An alanine flanked by two glutamates marks the site on the target, a bacterial glutaredoxin domain-containing protein. It lies in a loop next to a leucine-rich helix, and its backbone hydrogen-bonds to the backbone of CDR2 in the starting nanobody. Every structure and binding effect described here is a computational prediction, and none has been measured.

Target sequence: MIKLKIYGSKNCKVCEKIKKSLENLKRKDVEYKEIENLSKEDLKELKEILKEKKEAELPLVVEGDQVCELITSEDVILAKCGNKIRVIYEKDYNEAIEVLRFFLK

Starting nanobody: QVQLVESGGGLVQAEGSLRLSCLVSGDVEDVRSIGWYRQAPGKQREFVARIFLDVLKSYADSVRGRFTISKDNSKKTLYLQMGSLQPEDTAVYYCRLEAKRVYWGQGTQVTVSS

Predicted starting complex, target first:
């Protein structure tokens, strides 16, 4: 089972949309964590993930220790983790395909 | 002893730009975040931008795309580049550092005229 971690913040509108979408889907393969409420263990893990990064923005999507690129539209949330695309949320299958085609060119 | 000293505020016309600086003096262990907050007259202090764990930037929706937070660790200085300024951005801007304790600077006034 592939497990994604998404770090967000209460001060981030995009993060709140992702949080609400995930609560509705009850996905076991995706975890959402707020930086305001991280445990000591979560902080250590996040520091290691960010060790080689110069900068990044929230929301931060991670698979293992790899930072993924987040792709969002009104009804679609995708993560590109290296060469693999992960669908986090889709309301409409055809819209997700159109977003994917646009991103890949 | 840890001190935060803001500078770079002033009077600017709408659509103008300013760069704020926050100098961190002293040594602070286990810094979780450093960022900017602001307080307009008669309003509560509100979040503007923050760098969490030296790397993760976040912005209030009202400033996203117009403001850029950055830091220079060699100079122990946090920056806020403010562009496309509007009268609604008029406020006292405060630097905040969160570690085991929370530290605030004295604030610097930014006034945007129409």
């Amino acid at each position: 089972m592939i497990k994604l971690k998404i770090y967000g913040s209460k001060n981030c509108k995009v993060c709140e949309k992702i949080k609400k979408s995930l609560e509705n889907l009850k996905r076991k393969d995706v975890e959402y964590k707020e930086i305001e409420n991280l445990s000591k263990e979560d902080l250590k893990e996040l520091k290691e993930i960010l060790k080689e990064k110069k900068e990044a923005e929230l929301p931060l999507v991670v698979e293992g220790d790899q930072v993924c690129e987040l792709i969002t539209s009104e009804d679609v949330i995708l993560a590109k983790c290296g060469n693999k695309i992960r669908v986090i949320y889709e309301k409409d299958y055809n819209e997700a395909i159109e977003v994917l085609r646009f991103f890949l060119k | 002893q840890v001190q935060l000293v803001e500078s770079g505020g002033g009077l600017v016309q709408a659509e103008g730009s300013l760069r704020l600086s926050c100098l961190v003096s002293g040594d602070v262990e286990d810094v979780r975040s450093i960022g900017w907050y602001r307080q307009a007259p008669g309003k509560q202090r509100e979040f503007v931008a923050r760098i969490f764990l030296d790397v993760l930037k976040s912005y209030a929706d009202s400033v996203r795309g117009r403001f850029t937070i950055s830091k220079d660790n060699s100079k122990k200085t946090l920056y806020l580049q403010m562009g496309s300024l509007q009268p609604e951005d008029t406020a006292v801007y405060y630097c905040r550092l969160e570690a085991k304790r929370v530290y605030w600077g004295q604030g610097t006034q930014v006034t945007v005229s129409s």

Numbering runs sequentially along each chain and follows no antibody scheme. All mutations are in the binder, and each candidate is built on the running best and compared with it.

The first candidate carries L56I in CDR2, where the leucine rests against target L46, L50, A56, L58 and L60. Its ranking is essentially unchanged, so the starting design stays. Isoleucine trades target L46 and L60 for E57, and binder K57 loses its backbone hydrogen bond to target L58. Retained hydrophobic bulk may explain why these losses are tolerated.

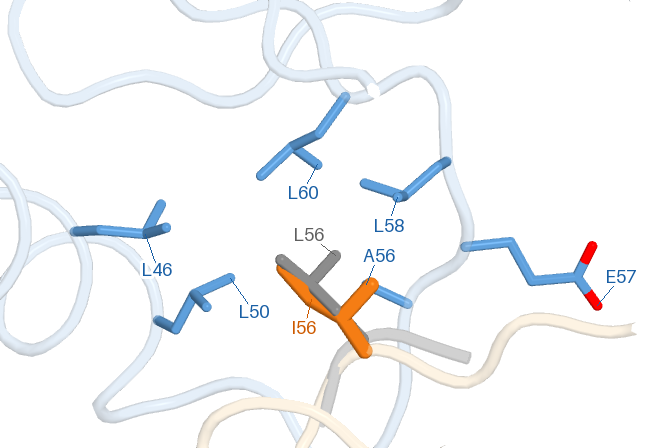
L56I, with the old side chain gray, the new one orange and target residues, including L46, L50 and L60, blue. In every panel, a dashed line is a polar contact in that particular model; the text goes by what most predictions agree on, which may be fewer bonds.

F52G removes the CDR2 ring that lies against target I35, L38, L43 and L46. The candidate is predicted to bind far worse. No reliable complex emerges, plausibly because glycine leaves this nonpolar patch uncovered and makes the loop more flexible.

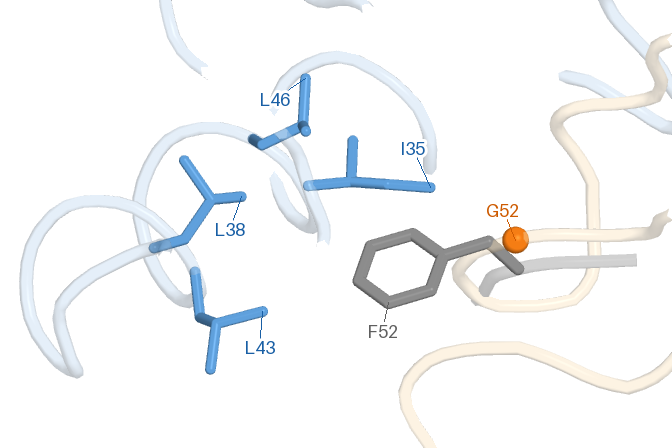
F52G beside target I35, L38, L43 and L46.

R32G, L53M and L56I come together. Binder R32, in CDR1, grazes target I35, L38 and L43; binder L53 meets target L43, L46, K47 and L50; and binder L56 sits among the target's leucines. The combination underperforms in silico and cannot be placed with confidence. Since L56I alone is tolerated, the other mutations or their interplay with it probably account for the decline.

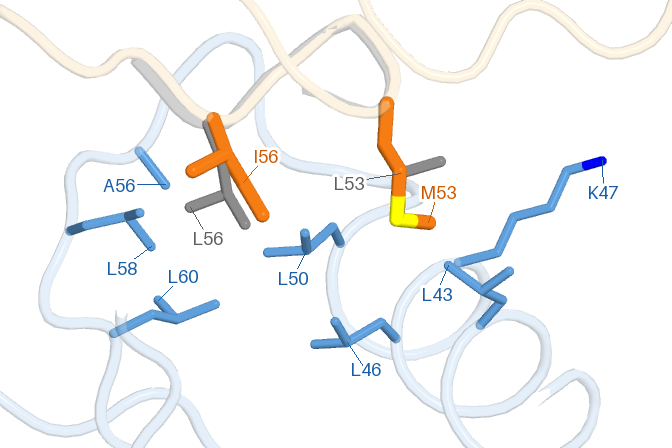
L53M and L56I near target L43, L46, K47, L50 and L58.

R50K replaces a CDR2 arginine that hydrogen-bonds to target S9 and forms a salt bridge with target E36. Predicted binding stays level, and the mutation is not adopted. Lysine keeps only the salt bridge, suggesting that the bond to S9 adds little.

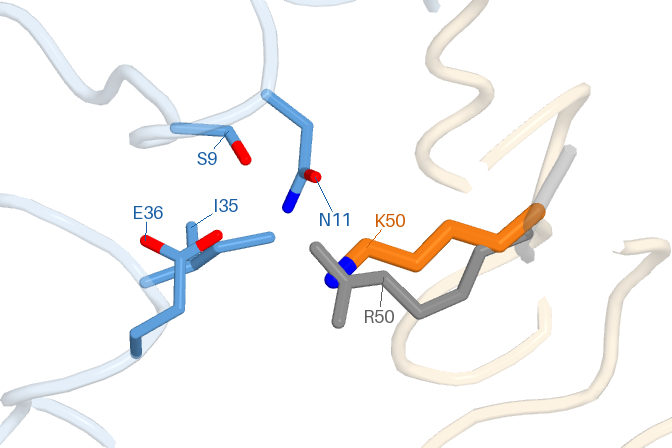
R50K with target S9, N11, I35 and E36.

L53V, L56I and S58W alter the binder leucines facing the target's helix and loop, along with a serine that touches target L58. The modelled interface deteriorates. Valine reaches only target K47, isoleucine again lacks target L46 and L60, and tryptophan spreads over target S9, I35 and L58. Reduced coverage of the helix may outweigh the added ring, although the effects are not separated.

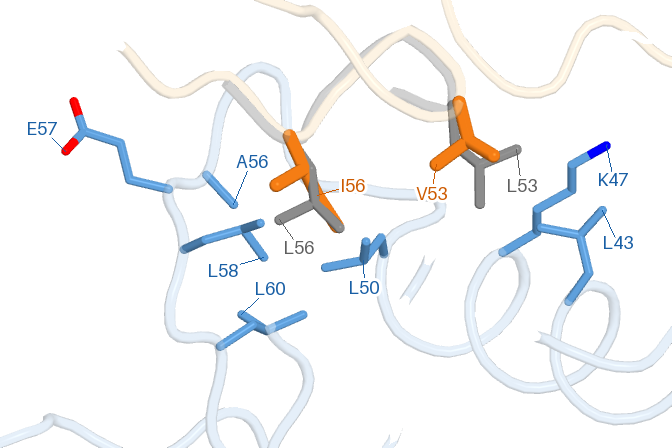
L53V and L56I near target L43, K47, L50 and L58.

Another candidate combines R32G, F52Q and V55E. Binder R32 and F52 share the patch around target I35, while V55 in CDR2 touches target L50, K53, E55 and A56. This set ranks far worse, with no dependable binding geometry. Losing the ring is a likely cause, given F52G, and a new negative charge near target E55 could contribute.

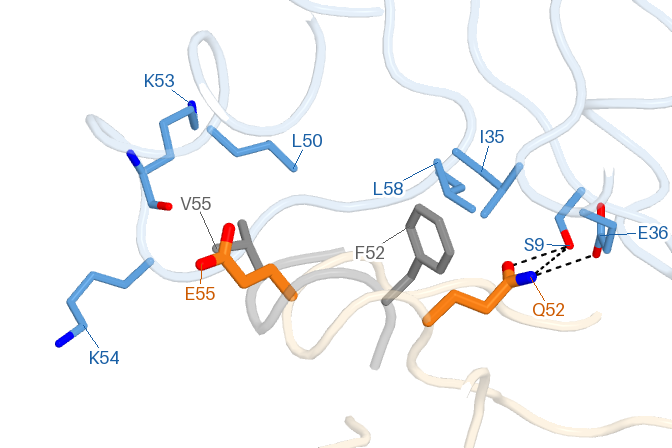
F52Q and V55E with target I35, E36, L50, K53 and K54.

V55N changes that same valine alone, which besides its side-chain contacts pairs with the backbone of target A56. The mutation is predicted to strengthen binding and enters the running best. Asparagine preserves the pairing and adds hydrogen bonds to the backbone of target L50 and K53. Its small amide appears to suit the exposed backbone where the helix gives way to the loop. Elsewhere, binder Y59 gains contact with target E57, while binder L53 loses target L50.

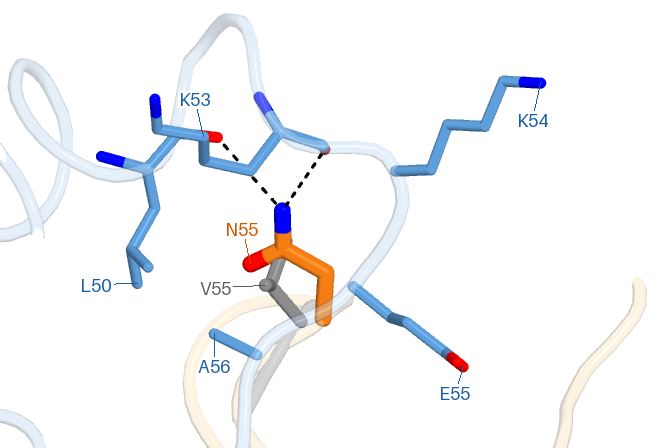
V55N beside target L50, K53, K54, E55 and A56.

S58D puts a carboxylate at the CDR2 position touching target L58. It outperforms the running best in silico and is carried forward. Aspartate keeps that contact and takes over from binder R50 as the hydrogen-bond partner of target S9, while binder D61 gains a bond to the backbone of target K13. These polar interactions seem to outweigh the nearby like charge of target E36.

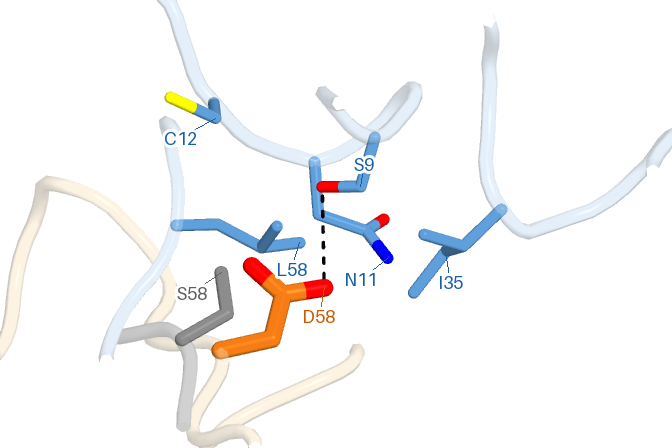
S58D with target S9, N11, C12, I35 and L58.

F52Y, N55V and A99S respectively modify the ring on the target's nonpolar patch, remove the amide bonded to target L50 and K53, and alter a CDR3 residue with no stable contact. The result ranks worse. Tyrosine touches target I35 and bonds to its backbone but leaves L38, L43 and L46, and valine cannot make the amide's hydrogen bonds. Reversing the earlier gain probably explains at least part of the loss.

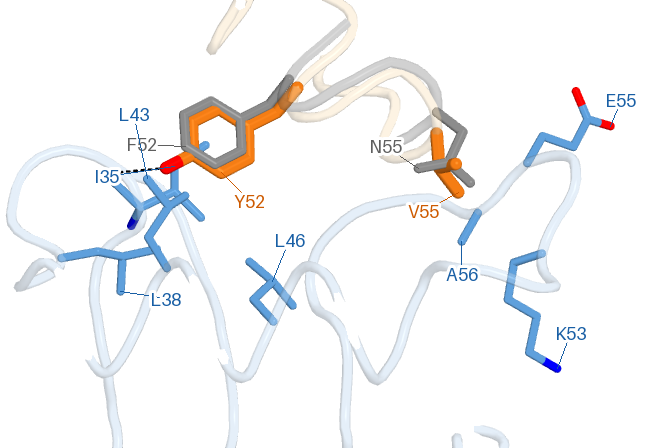
F52Y and N55V near target I35, L38, L43, K53 and A56.

F52L, L56K and K57H change binder F52 and L56, both on nonpolar surfaces, together with K57, which forms a salt bridge with target E55 and backbone bonds with target A56 and L58. Binding is predicted to weaken sharply, and the complex is too uncertain to read contacts from. A lysine charge among leucines is a plausible penalty, but no mutation is isolated here.

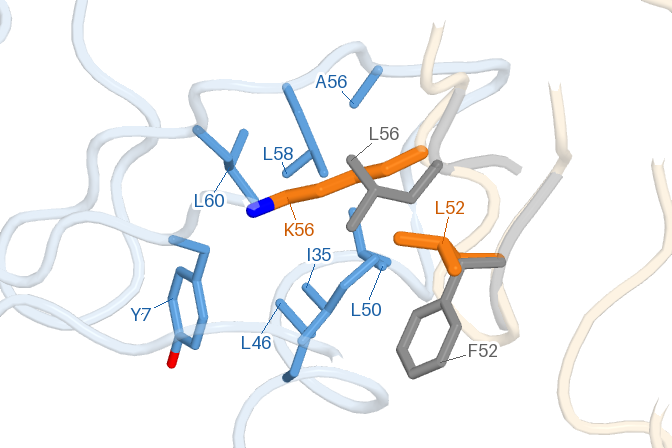
F52L and L56K overlaid on the earlier design's pose, near target I35, L46, L50 and L60.

F52V, N55E and K57R replace the ring near target I35, the amide at the end of the target helix and the lysine paired with target E55. The modelled interface deteriorates greatly. Valine reaches only target I35, glutamate exchanges the bonds to target L50 and K53 for one to the E55 backbone, and arginine forms no salt bridge. Backbone pairing survives, which suggests that it needs support from well-fitted side chains.

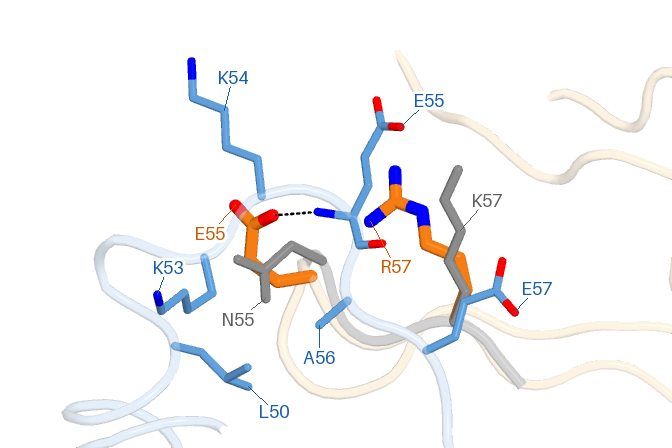
N55E and K57R with target L50, K53, K54, E55 and E57.

L56H acts alone on the leucine that now contacts target L50, A56, E57, L58 and L60. This candidate underperforms severely in silico. It yields no trustworthy arrangement of the chains, perhaps because a flat, polar imidazole fits poorly into a space lined by leucines.

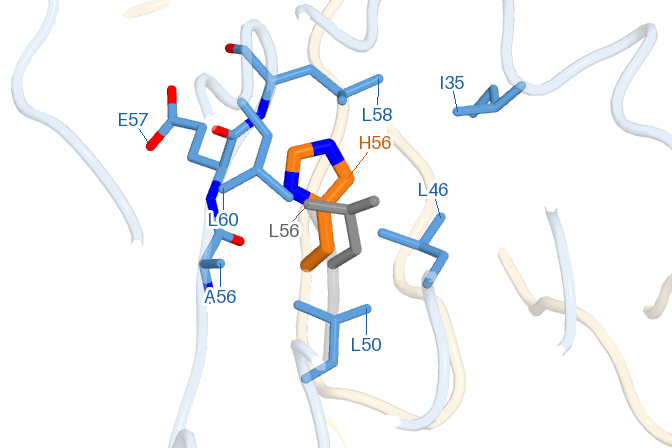
L56H overlaid on the earlier design's pose, among target L46, L50, L58 and L60.

R32L replaces the CDR1 arginine that only brushes target L43. The ranking hardly moves, and the running best is retained. Leucine settles against L43, but this contact seems too peripheral to matter much.

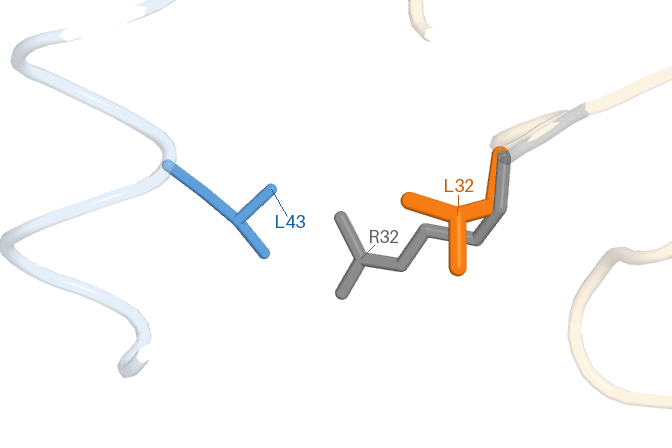
R32L beside target L43.

K100G removes a CDR3 side chain that makes no persistent contact with the target. The candidate is predicted to bind about as well and is not taken up. Glycine makes no lasting contact either, consistent with a position outside the interface.

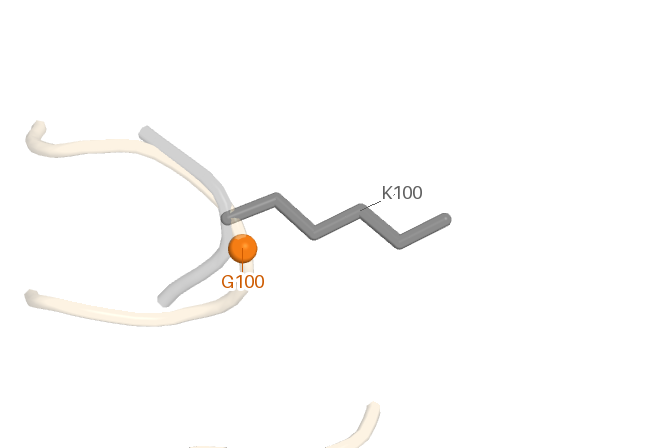
K100G, with no target residue close enough to be drawn.

R32L returns alongside R50I and Y59I. Binder R32 skims target L43, binder R50 touches target I35 and pairs with E36, and binder Y59 in CDR2 leans on target E57. The modelled interface improves, and all three mutations join the running best. Neither isoleucine holds a steady contact, and L32 touches the target only lightly. However, framework Y37 gains a hydrogen bond to target N11, binder F52 shifts from target L38 and L43 toward S9 and E36, and binder D58 loses its bond to S9. The benefit may come from this resettling, but it cannot be assigned to any one mutation.

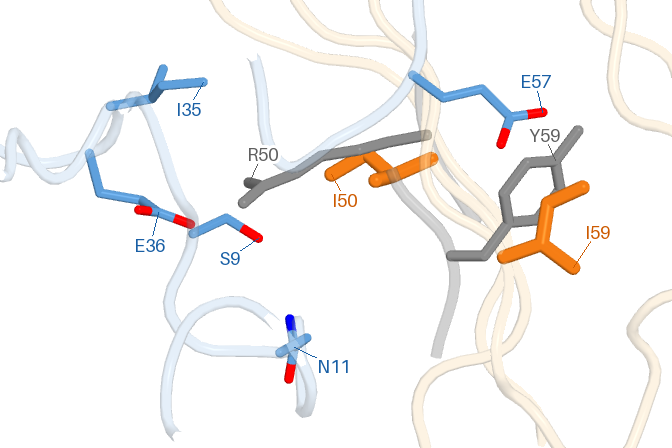
R50I and Y59I with target S9, N11, I35, E36 and E57.

L56M substitutes a longer, unbranched side chain for the leucine lodged against target L50, L58, L60 and the adjoining loop. It ranks far worse, and no credible bound model results. Methionine is also nonpolar, so the earlier tolerance of isoleucine suggests a need for compact, branched shape, though there are no contacts to confirm this.

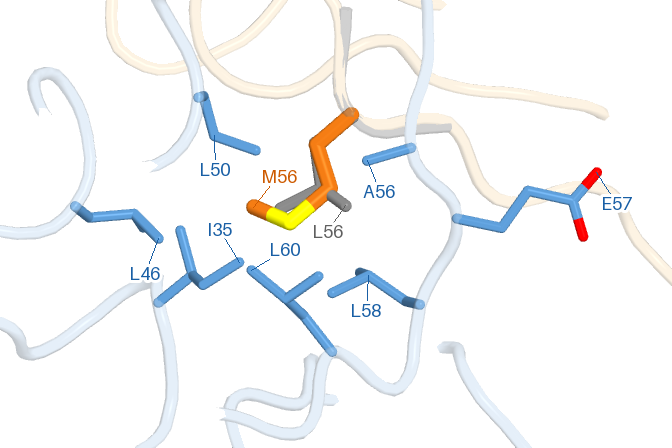
L56M overlaid on the earlier design's pose, among target L46, L50, L58 and L60.

L32P changes the CDR1 leucine in glancing contact with target I35, E36 and L43. Proline is predicted to weaken binding and is not kept. It has no stable contact, and binder F52 loses target E36. Because arginine and leucine both serve here, proline's constraint on the backbone is a likelier cause than the loss of those light contacts.

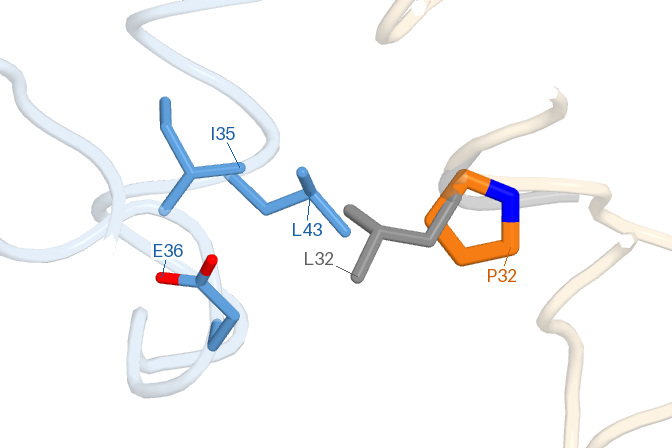
L32P near target I35, E36 and L43.

The best design overall carries R32L, R50I, V55N, S58D and Y59I, and it is predicted to bind far better than the starting nanobody.

Final sequence: QVQLVESGGGLVQAEGSLRLSCLVSGDVEDVLSIGWYRQAPGKQREFVAIIFLDNLKDIADSVRGRFTISKDNSKKTLYLQMGSLQPEDTAVYYCRLEAKRVYWGQGTQVTVSS

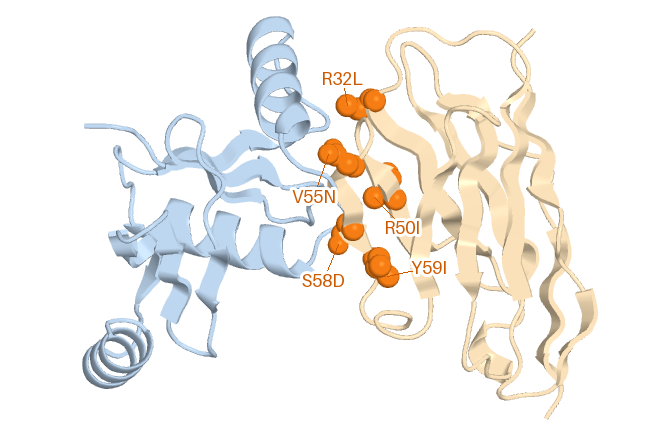
The final complex, with the target pale blue, the binder pale orange and side chains that differ from the start as orange spheres.

The predictions favor a binder that works mainly through CDR2, pairing its backbone at positions 55 and 57 with target A56 and L58. Around that pairing, they favor phenylalanine at 52 against target I35, leucine at 53 along the helix from target L43 to L50, and a branched aliphatic residue at 56 between target L50 and L58. Asparagine is preferred at 55, where it bonds to the target backbone, and aspartate at 58, which ends up against target C12 and L58. Binder K57 and R64 supply positive charges for target E55 and E57, while framework Y37 and F47 meet target N11. The preferences at 53 and 57 rest only on combined mutations, and the framework contacts are untested.

The salt bridge from binder position 50 appears dispensable, and CDR3 makes no steady contribution to the modelled contacts. The predictions argue against stripping the ring from position 52, placing histidine or methionine at 56, and introducing proline at 32.